Student: The target is a LAGLIDADG homing endonuclease domain-containing protein from Burkholderiales: MTGKNYDLSIAITKSAAMRYIAETAGHGYHLFQAGTVSAEKVLQLIEKFDKQYRVLATRGMRDNDRLRGRSCARLVLFPKDSYPVERPEREWLFWLMATDGIGTLASEKCTLDARQPATRLPWLKQYNLVSRPVRRRNGELAYVWTWVMQEHYIARWRHVLTKAAGRVRSSKERKPDFLIKLVESLRRVPGFQGINRQKKALIMNADIPRLWHTELNLQLLGTVVNKSLPVFSPEHTVVSMLGNAKLRSTDA

The starting minibinder is: DDMEELVKEILDLLFELYEVVEKKGKKPSDFAFKAFDFLMFDDDPTEKDLKEYLKYLKKLLKKIEKN

The two are predicted to dock like this:
């Protein structure tokens, strides 16, 4: 055997990546390091983390490690979104996540704990991963992992919604096209439970006149991300995306 | 800080742009919505990008107010 393939599957969408991270935390991967890496170095990062933490281990290998009390690690990679223009040289986000147990990542001082409010797992400056308690049918307390918007991101939404709703109240009348588009855009923020509670609070606090509530379709604001959609596809990997970016950058 | 001040200023101009366009009975341009989507959904807008959008929106607003 001449070499190891240091490739990794990538979630097909941002909301799929967010769902996978939350599910990974729900399987006990509460310890983490997060950051960014350049496109030129992302394959080196995969190799480094696999050599150090076995991030490419199979499910069977991870199950065996858990039986022995060892910390297991996962690596999540996702290229940064760019609107309106796609940037072929943009950075990649990474989350190196691990379970409690014996192992190098779990022992490192720079490793953070997503269970602690001071060190929540972030999606850059927009979202934080949080856990909340829920009561199961048998009365036992369990924890569900979900995403919330960060405060400054909420402040941006509050700012525009408050201004748009205020204009609608003072103008008395025209169809509120800007407010309609704002609500449509807010609906596109990923529909995780924590985010959806924040969306509802944003709308309630904007004090939108009741005569517009039906036209704005406010009942649709809490649409939940579709858990039945696949997170990964076979063709969607780090290597394939790096190859596609090179083809685009060589166009004349 | 400086980035959030730029974001607020751009958002205020987008709101003003929509008001001026509505008063004239016209429809907002697709670019104004792309600028809003950039501000709210791009993971990593640069300060240069924000300043370029701010300049563009100011020019667009002046052009629309003249017509």
């Amino acid at each position: 055997m001449t070499g190891k393939n240091y490739d990794l599957s990538i979630a097909i969408t941002k909301s799929a990546a967010m769902r996978y991270i939350a599910e990974t935390a729900g399987h006990g991967y509460h310890l983490f390091q997060a950051g960014t890496v350049s496109a030129e170095k992302v394959l080196q990062l995969i190799e480094k983390f696999d050599k150090q933490y076995r991030v490419l281990a199979t499910r069977g290998m991870r199950d065996n490690d858990r039986l022995r009390g060892r910390s297991c690690a996962r690596l999540v990679l996702f290229p940064k979104d760019s609107y309106p223009v796609e940037r072929p040289e943009r950075e990649w986000l990474f989350w190196l996540m691990a379970t409690d147990g014996i192992g190098t990542l779990a022992s490192e001082k720079c490793t953070l704990d997503a269970r602690q409010p001071a060190t929540r797992l972030p999606w850059l400056k927009q979202y934080n991963l949080v856990s909340r308690p829920v009561r199961r049918r048998n009365g036992e307390l369990a924890y569900v992992w979900t995403w919330v918007m960060q405060e400054h991101y909420i402040a941006r939404w509050r700012h525009v919604l408050t201004k748009a709703a205020g204009r609608v109240r003072s103008s008395k009348e025209r169809k509120p096209d800007f407010l309609i588009k704002l609500v449509e855009s807010l609906r596109r923020v990923p529909g995780f439970q924590g985010i959806n509670r924040q969306k509802k609070a944003l709308i309630m606090n904007a004090d939108i006149p009741r005569l517009w509530h039906t036209e704005l379709n406010l009942q649709l604001l809490g649409t939940v991300v579709n858990k039945s959609l696949p997170v990964f596809s076979p063709e969607h990997t780090v290597v394939s995306m790096l190859g596609n970016a090179k083809l685009r950058s060589t166009d004349a | 800080d400086d980035m959030e001040e730029l974001v607020k200023e751009i958002l205020d101009l987008l709101f003003e742009l929509y008001e001026v366009v509505e008063k004239k009975g016209k429809k907002p341009s697709d670019f104004a919505f792309k600028a809003f989507d950039f501000l709210m959904f791009d993971d990593d807008p640069t300060e240069k990008d924000l300043k370029e959008y701010l300049k563009y929106l100011k020019k667009l607003l002046k052009k629309i107010e003249k017509n």

Where do they meet?

Tutor: Binder helices 1 and 2 lie against the target's helical stretches from His152 to Arg167 and Asp177 to Arg188. An acidic binder loop reaches target Lys14, Lys80 and Tyr83. All structures and binding effects here come from computation rather than experiment. We compare each mutant with the baseline, the best design so far.

Student: What does L11R+E22I do?

Tutor: Binder Leu11 rests on target Val160, and binder Glu22 sits near the target's like-charged Asp177. The pair is predicted to weaken binding severely. No reliable pose emerges, so the cause is uncertain, though arginine may suit this greasy spot among positive target residues poorly.

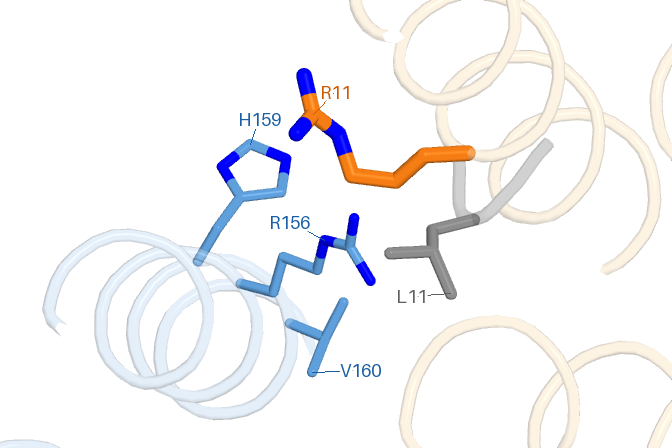
L11R near target Arg156, His159 and Val160, with the old side chain gray, the new one orange and target residues blue. These views use one predicted model apiece and draw its polar contacts as dashes; some don't hold up in repeat predictions, and the text doesn't count them.

Student: And K8F?

Tutor: Binder Lys8 only grazes target His159. The mutant ranks higher and becomes the baseline. Phe8 lies against target Ala155, Arg156 and His159, probably helping by covering that surface and removing a positive charge near arginine.

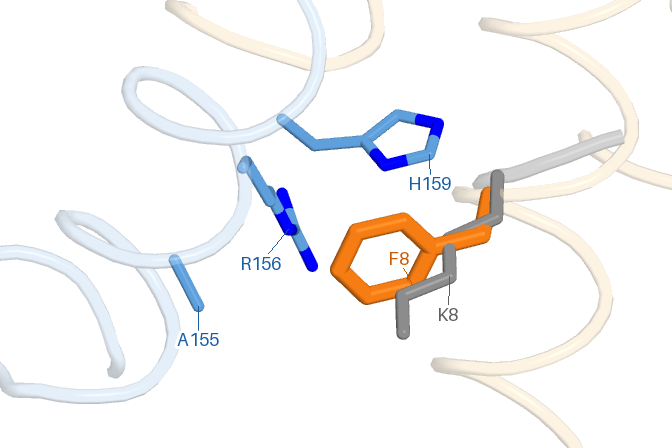
K8F with target Ala155, Arg156 and His159.

Student: What about P45V, in the loop?

Tutor: Binder Pro45 brushes target Arg87. Replacing it is predicted to be damaging. Valine finds no lasting contact, and binder Asp42 loses its salt bridge to that arginine. Proline's rigidity may hold the loop in position.

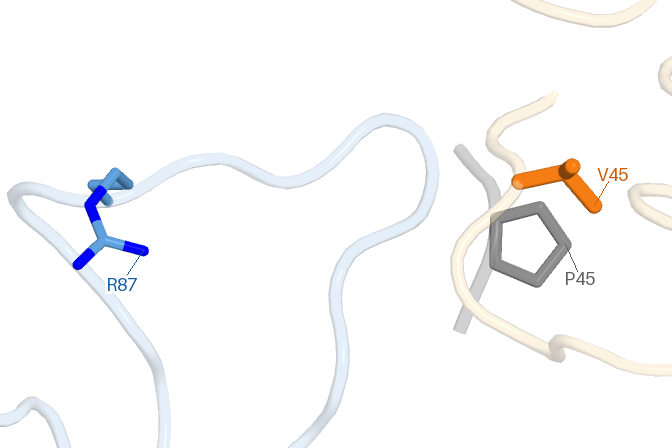
P45V with target Arg87.

Student: How does L39F fare?

Tutor: Binder Leu39, in helix 2, hydrogen-bonds through its backbone to target Arg156. This mutant ranks lower. That bond disappears, as does binder Phe8's contact with the same arginine, suggesting that the bulkier ring disturbs the local fit.

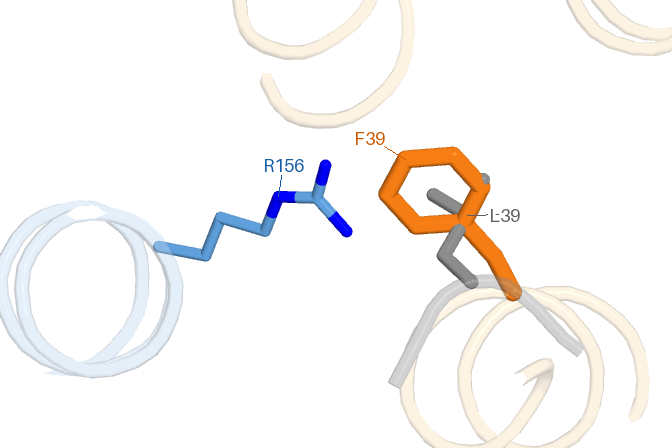
L39F with target Arg156.

Student: What happens with E4V+F33M?

Tutor: Binder Glu4 forms a salt bridge with target Arg156, while binder Phe33 covers target Phe178, Lys181 and Leu182. Together the mutations are predicted to weaken binding. Valine loses the bridge, and methionine retains only target Lys181. Either loss could be responsible.

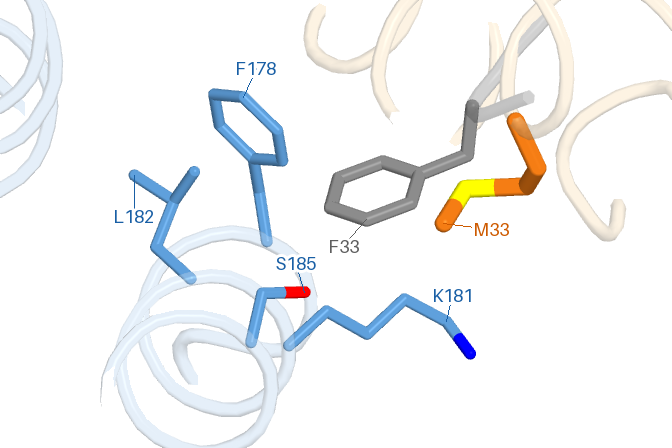
F33M with target Phe178, Lys181, Leu182 and Ser185.

Student: And F38Y+L39F?

Tutor: Binder Phe38 touches target Pro84, and binder Leu39 has its backbone bond to target Arg156. The combination ranks lower. Tyr38 contacts target Tyr83 instead, and the backbone bond goes again. L39F alone also ranks lower, so tyrosine's own effect is unclear.

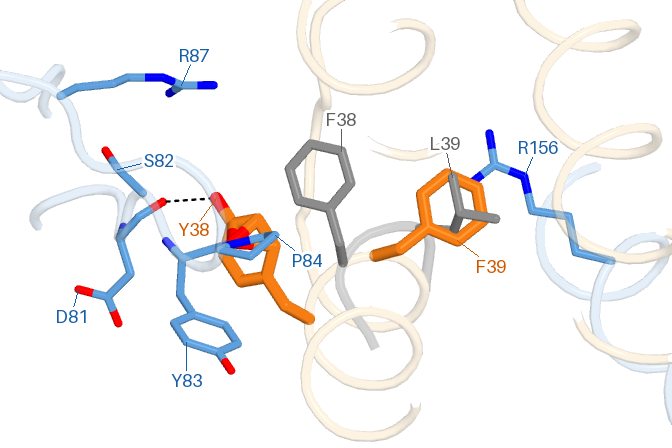
F38Y+L39F with target Tyr83, Pro84, Arg156 and neighbours.

Student: What about E19P+F36D?

Tutor: Binder Glu19 pairs with target Arg167, and binder Phe36 nestles against target Trp157, Val160 and Leu182. The change is predicted to be highly damaging. The binder shifts, Pro19 touches the arginine without a salt bridge, and Asp36 pairs with target Lys181. Proline probably strains helix 1, while aspartate gives up hydrophobic packing.

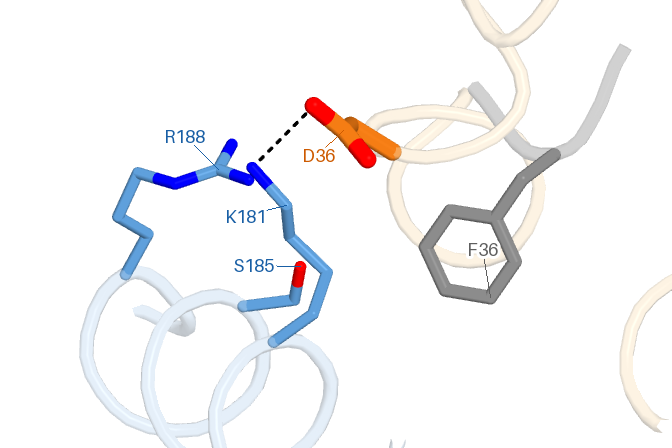
F36D with target Lys181, Ser185 and Arg188, the old binder overlaid on the new pose.

Student: What does F8E+D43E do?

Tutor: Binder Phe8 covers target Ala155, Arg156 and His159. Binder Asp43 pairs with target Lys14, touches Lys80 and Leu124, and hydrogen-bonds to Asp81's backbone. This mutant ranks lower. Glu8 holds only target His159, now with a hydrogen bond. Glu43 keeps the salt bridge but trades the backbone bond for one to target Trp123. Losing the ring plausibly matters, though the loop change may too.

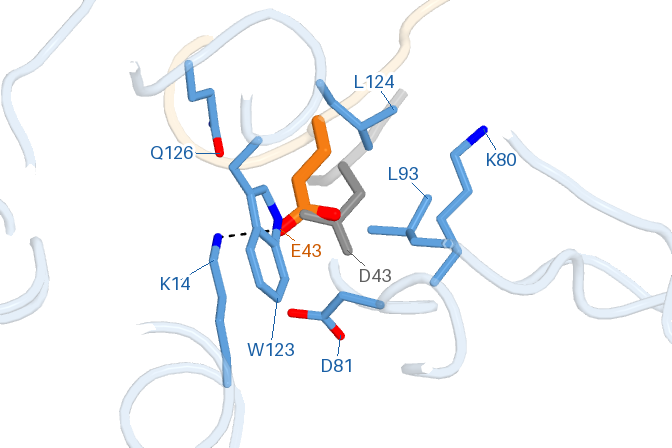
D43E with target Lys14, Lys80, Asp81, Trp123, Leu124 and neighbours.

Student: And F41Y+D49W?

Tutor: Binder Phe41 sits among target Trp157, Ser185, Arg188 and Val189. Binder Asp49, in helix 3, pairs with target Arg87. The mutations are predicted to weaken binding. Tyr41 hydrogen-bonds to target Ser185's backbone but leaves Trp157, and Trp49 swaps the salt bridge for contact with target Tyr83. The new contacts apparently fail to compensate.

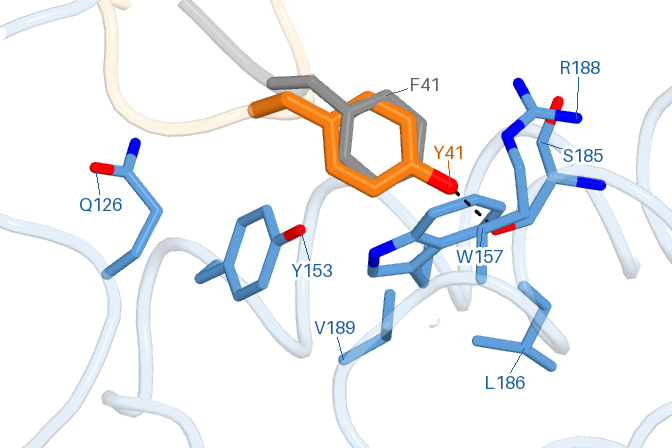
F41Y with target Trp157, Ser185, Arg188, Val189 and neighbours.

Student: How about K23S+F33W?

Tutor: Binder Lys23 skims target Arg174, and binder Phe33 covers target Phe178, Lys181 and Leu182. This pair is predicted to be advantageous and joins the baseline. Both new residues keep the same partners. Tryptophan may cover the patch more fully, and serine may relieve repulsion from the arginine, but their contributions cannot be separated.

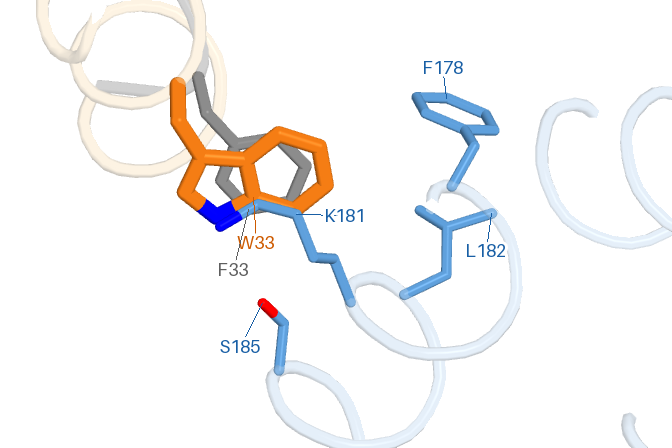
F33W with target Phe178, Lys181, Leu182 and Ser185.

Student: What happens with Y18W+F36S?

Tutor: Binder Tyr18 leans on target Phe178 and Lys181, and binder Phe36 on target Trp157 and Leu182. The mutant ranks far lower. The pose moves, Trp18 touches target Arg167 and Phe178, and Ser36 has no stable partner. Both mutants lacking Phe36 shift, suggesting it anchors the binder, though each carries another mutation.

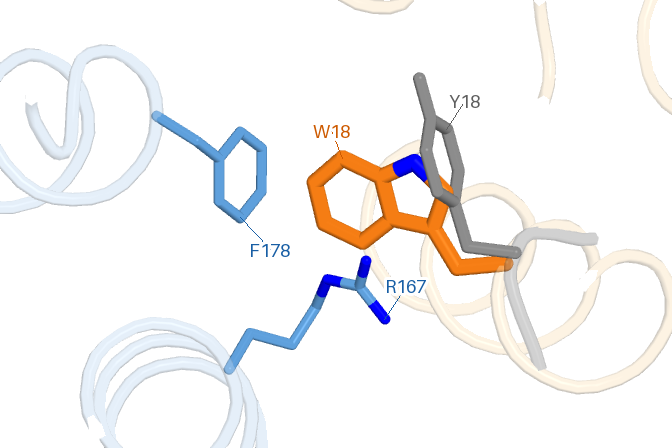
Y18W with target Arg167 and Phe178, the old binder overlaid on the new pose.

Student: And L11F+E19I?

Tutor: In this baseline, binder Leu11 touches target Arg156, and binder Glu19 forms salt bridges with target Arg167 and Arg174. The change is predicted to be damaging. Phe11 additionally reaches target His159 and Val160, but binder Phe8 loses target Arg156, and Ile19 cannot pair with a charge. Crowding or lost electrostatic attraction could explain it.

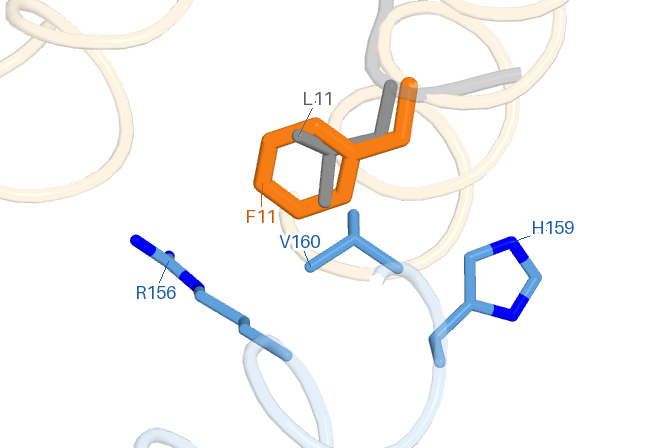
L11F with target Arg156, His159 and Val160.

Student: What about V7E+F15W?

Tutor: Binder Val7 touches target Arg156, and binder Phe15 lies against target Lys163, Arg167 and Phe178. These mutations are predicted to weaken binding greatly. Glu7 pairs with target Arg156, but binder Glu4 and Phe8 lose it. Trp15 adds target Ala164, while binder Tyr18 loses target Lys181. The newcomers may displace useful neighbours.

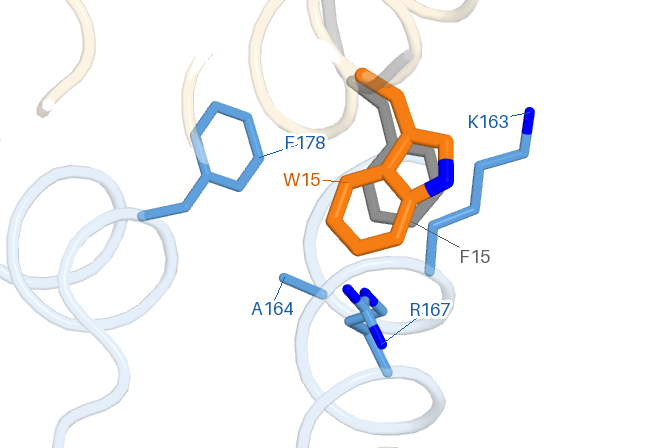
F15W with target Lys163, Ala164, Arg167 and Phe178.

Student: How does L14I+D49E fare?

Tutor: Binder Leu14 makes marginal contact with target Phe178, and binder Asp49 pairs with target Arg87. The pair is predicted to strengthen binding and is carried forward. Both contacts persist, and binder Phe36 gains target Val160. Glutamate's longer reach or subtle repacking might help, but the contacts leave the reason open.

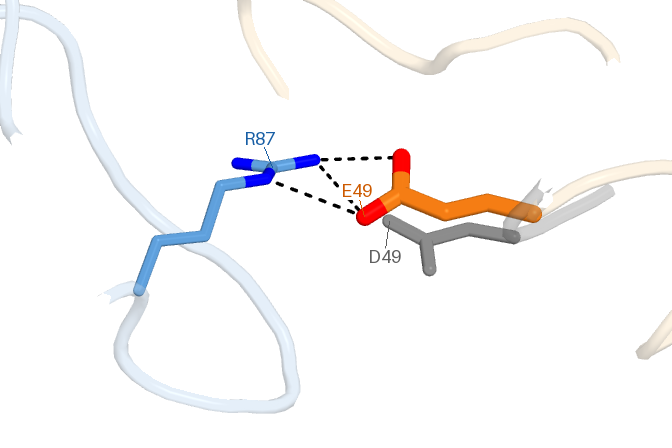
D49E with target Arg87.

Student: And E16D?

Tutor: Binder Glu16 has no persistent target partner. The mutation is predicted to be tolerated, leaving the baseline unchanged. Aspartate also lacks a partner and keeps the charge, which probably explains it.

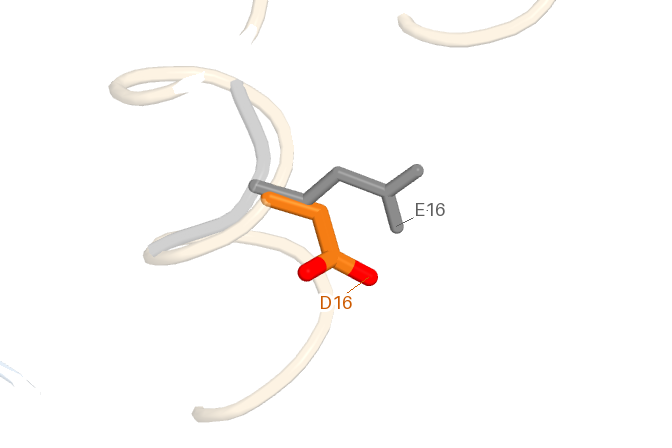
E16D, with no target residue close enough to draw.

Student: What does F15L+D42N do?

Tutor: Binder Phe15 contacts target Lys163, Arg167 and Phe178. Binder Asp42 bonds to target Tyr83's backbone and pairs with Arg87. The mutant ranks about level, so the baseline stays. Leu15 touches target Val160, Lys163 and Phe178, and its backbone bonds to Arg167. Asn42 loses both interactions. Leucine seems an adequate hydrophobic substitute here.

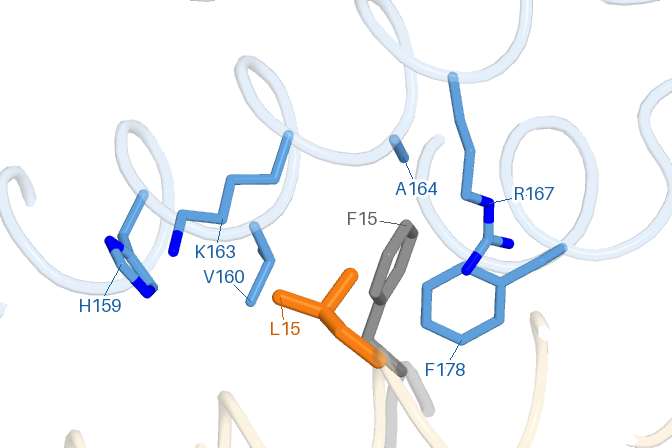
F15L with target Val160, Lys163, Arg167, Phe178 and neighbours.

Student: What about E22Q?

Tutor: Binder Glu22 pairs with target Arg174 but lies near Asp177. Predicted binding is essentially unchanged, and the mutation is not kept. Gln22 touches target Arg174 and bonds to Lys175's backbone. Losing attraction and repulsion together may roughly balance out.

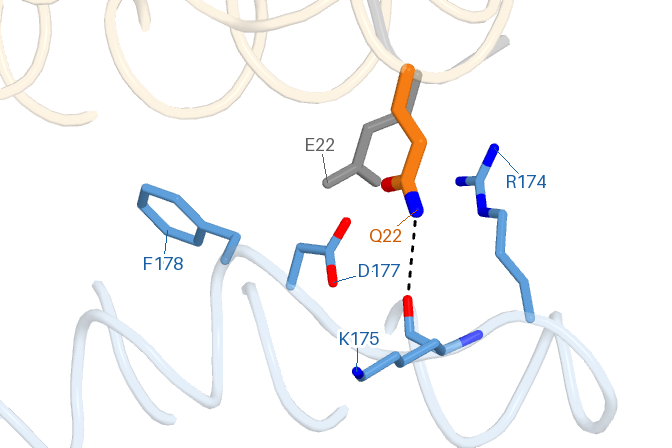
E22Q with target Arg174, Lys175, Asp177 and Phe178.

Student: And D42N alone?

Tutor: Binder Asp42 has its bond to target Tyr83's backbone and its salt bridge with Arg87. The swap is predicted to be tolerated, without displacing the baseline. Asparagine keeps the hydrogen bond this time, and the salt bridge appears dispensable.

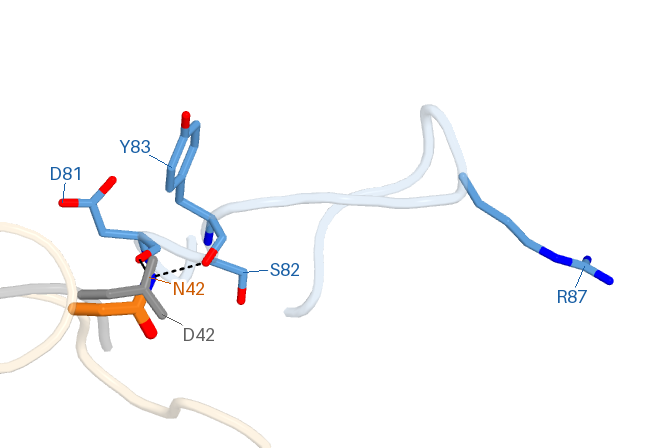
D42N with target Asp81, Ser82, Tyr83 and Arg87.

Student: Which design is best overall?

Tutor: The one carrying K8F+L14I+K23S+F33W+D49E ranks far higher than the start, with a confidently predicted interface: DDMEELVFEILDLIFELYEVVESKGKKPSDFAWKAFDFLMFDDDPTEKELKEYLKYLKKLLKKIEKN

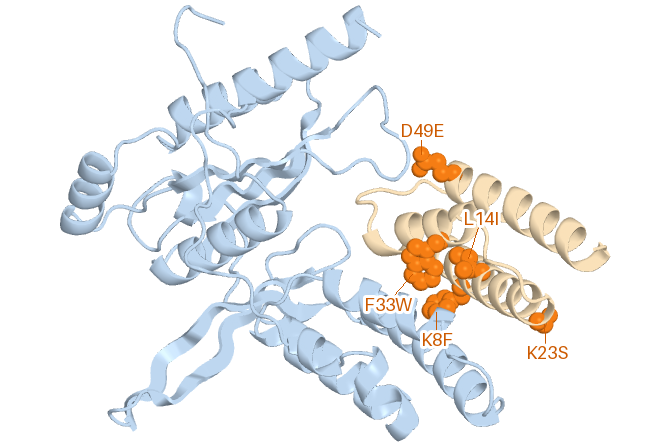
The final complex, with the target pale blue, the binder pale orange and side chains that differ from the start as orange spheres.

Student: So what does this target want from a binder?

Tutor: The predictions favor hydrophobic side chains against its helices: Phe8 over target Ala155, Arg156 and His159, Trp33 over target Phe178 and Leu182, and Phe36 and Phe41 beside target Trp157. Binder Leu11 and a phenylalanine or leucine at 15 continue that surface. Around it, they favor keeping acids at binder positions 4, 19, 43 and 49, facing target Arg156, Arg167, Lys14 and Arg87. Much of this rests on paired mutations, whereas the support for Phe8, Leu39 and Pro45 comes from single ones. Binder positions 16, 22 and 42 accept conservative swaps.

The predictions argue against small polar residues at binder position 36, proline within helix 1, and indiscriminate bulk at 11, 15 or 39. A new contact is of doubtful value when neighbouring residues lose theirs.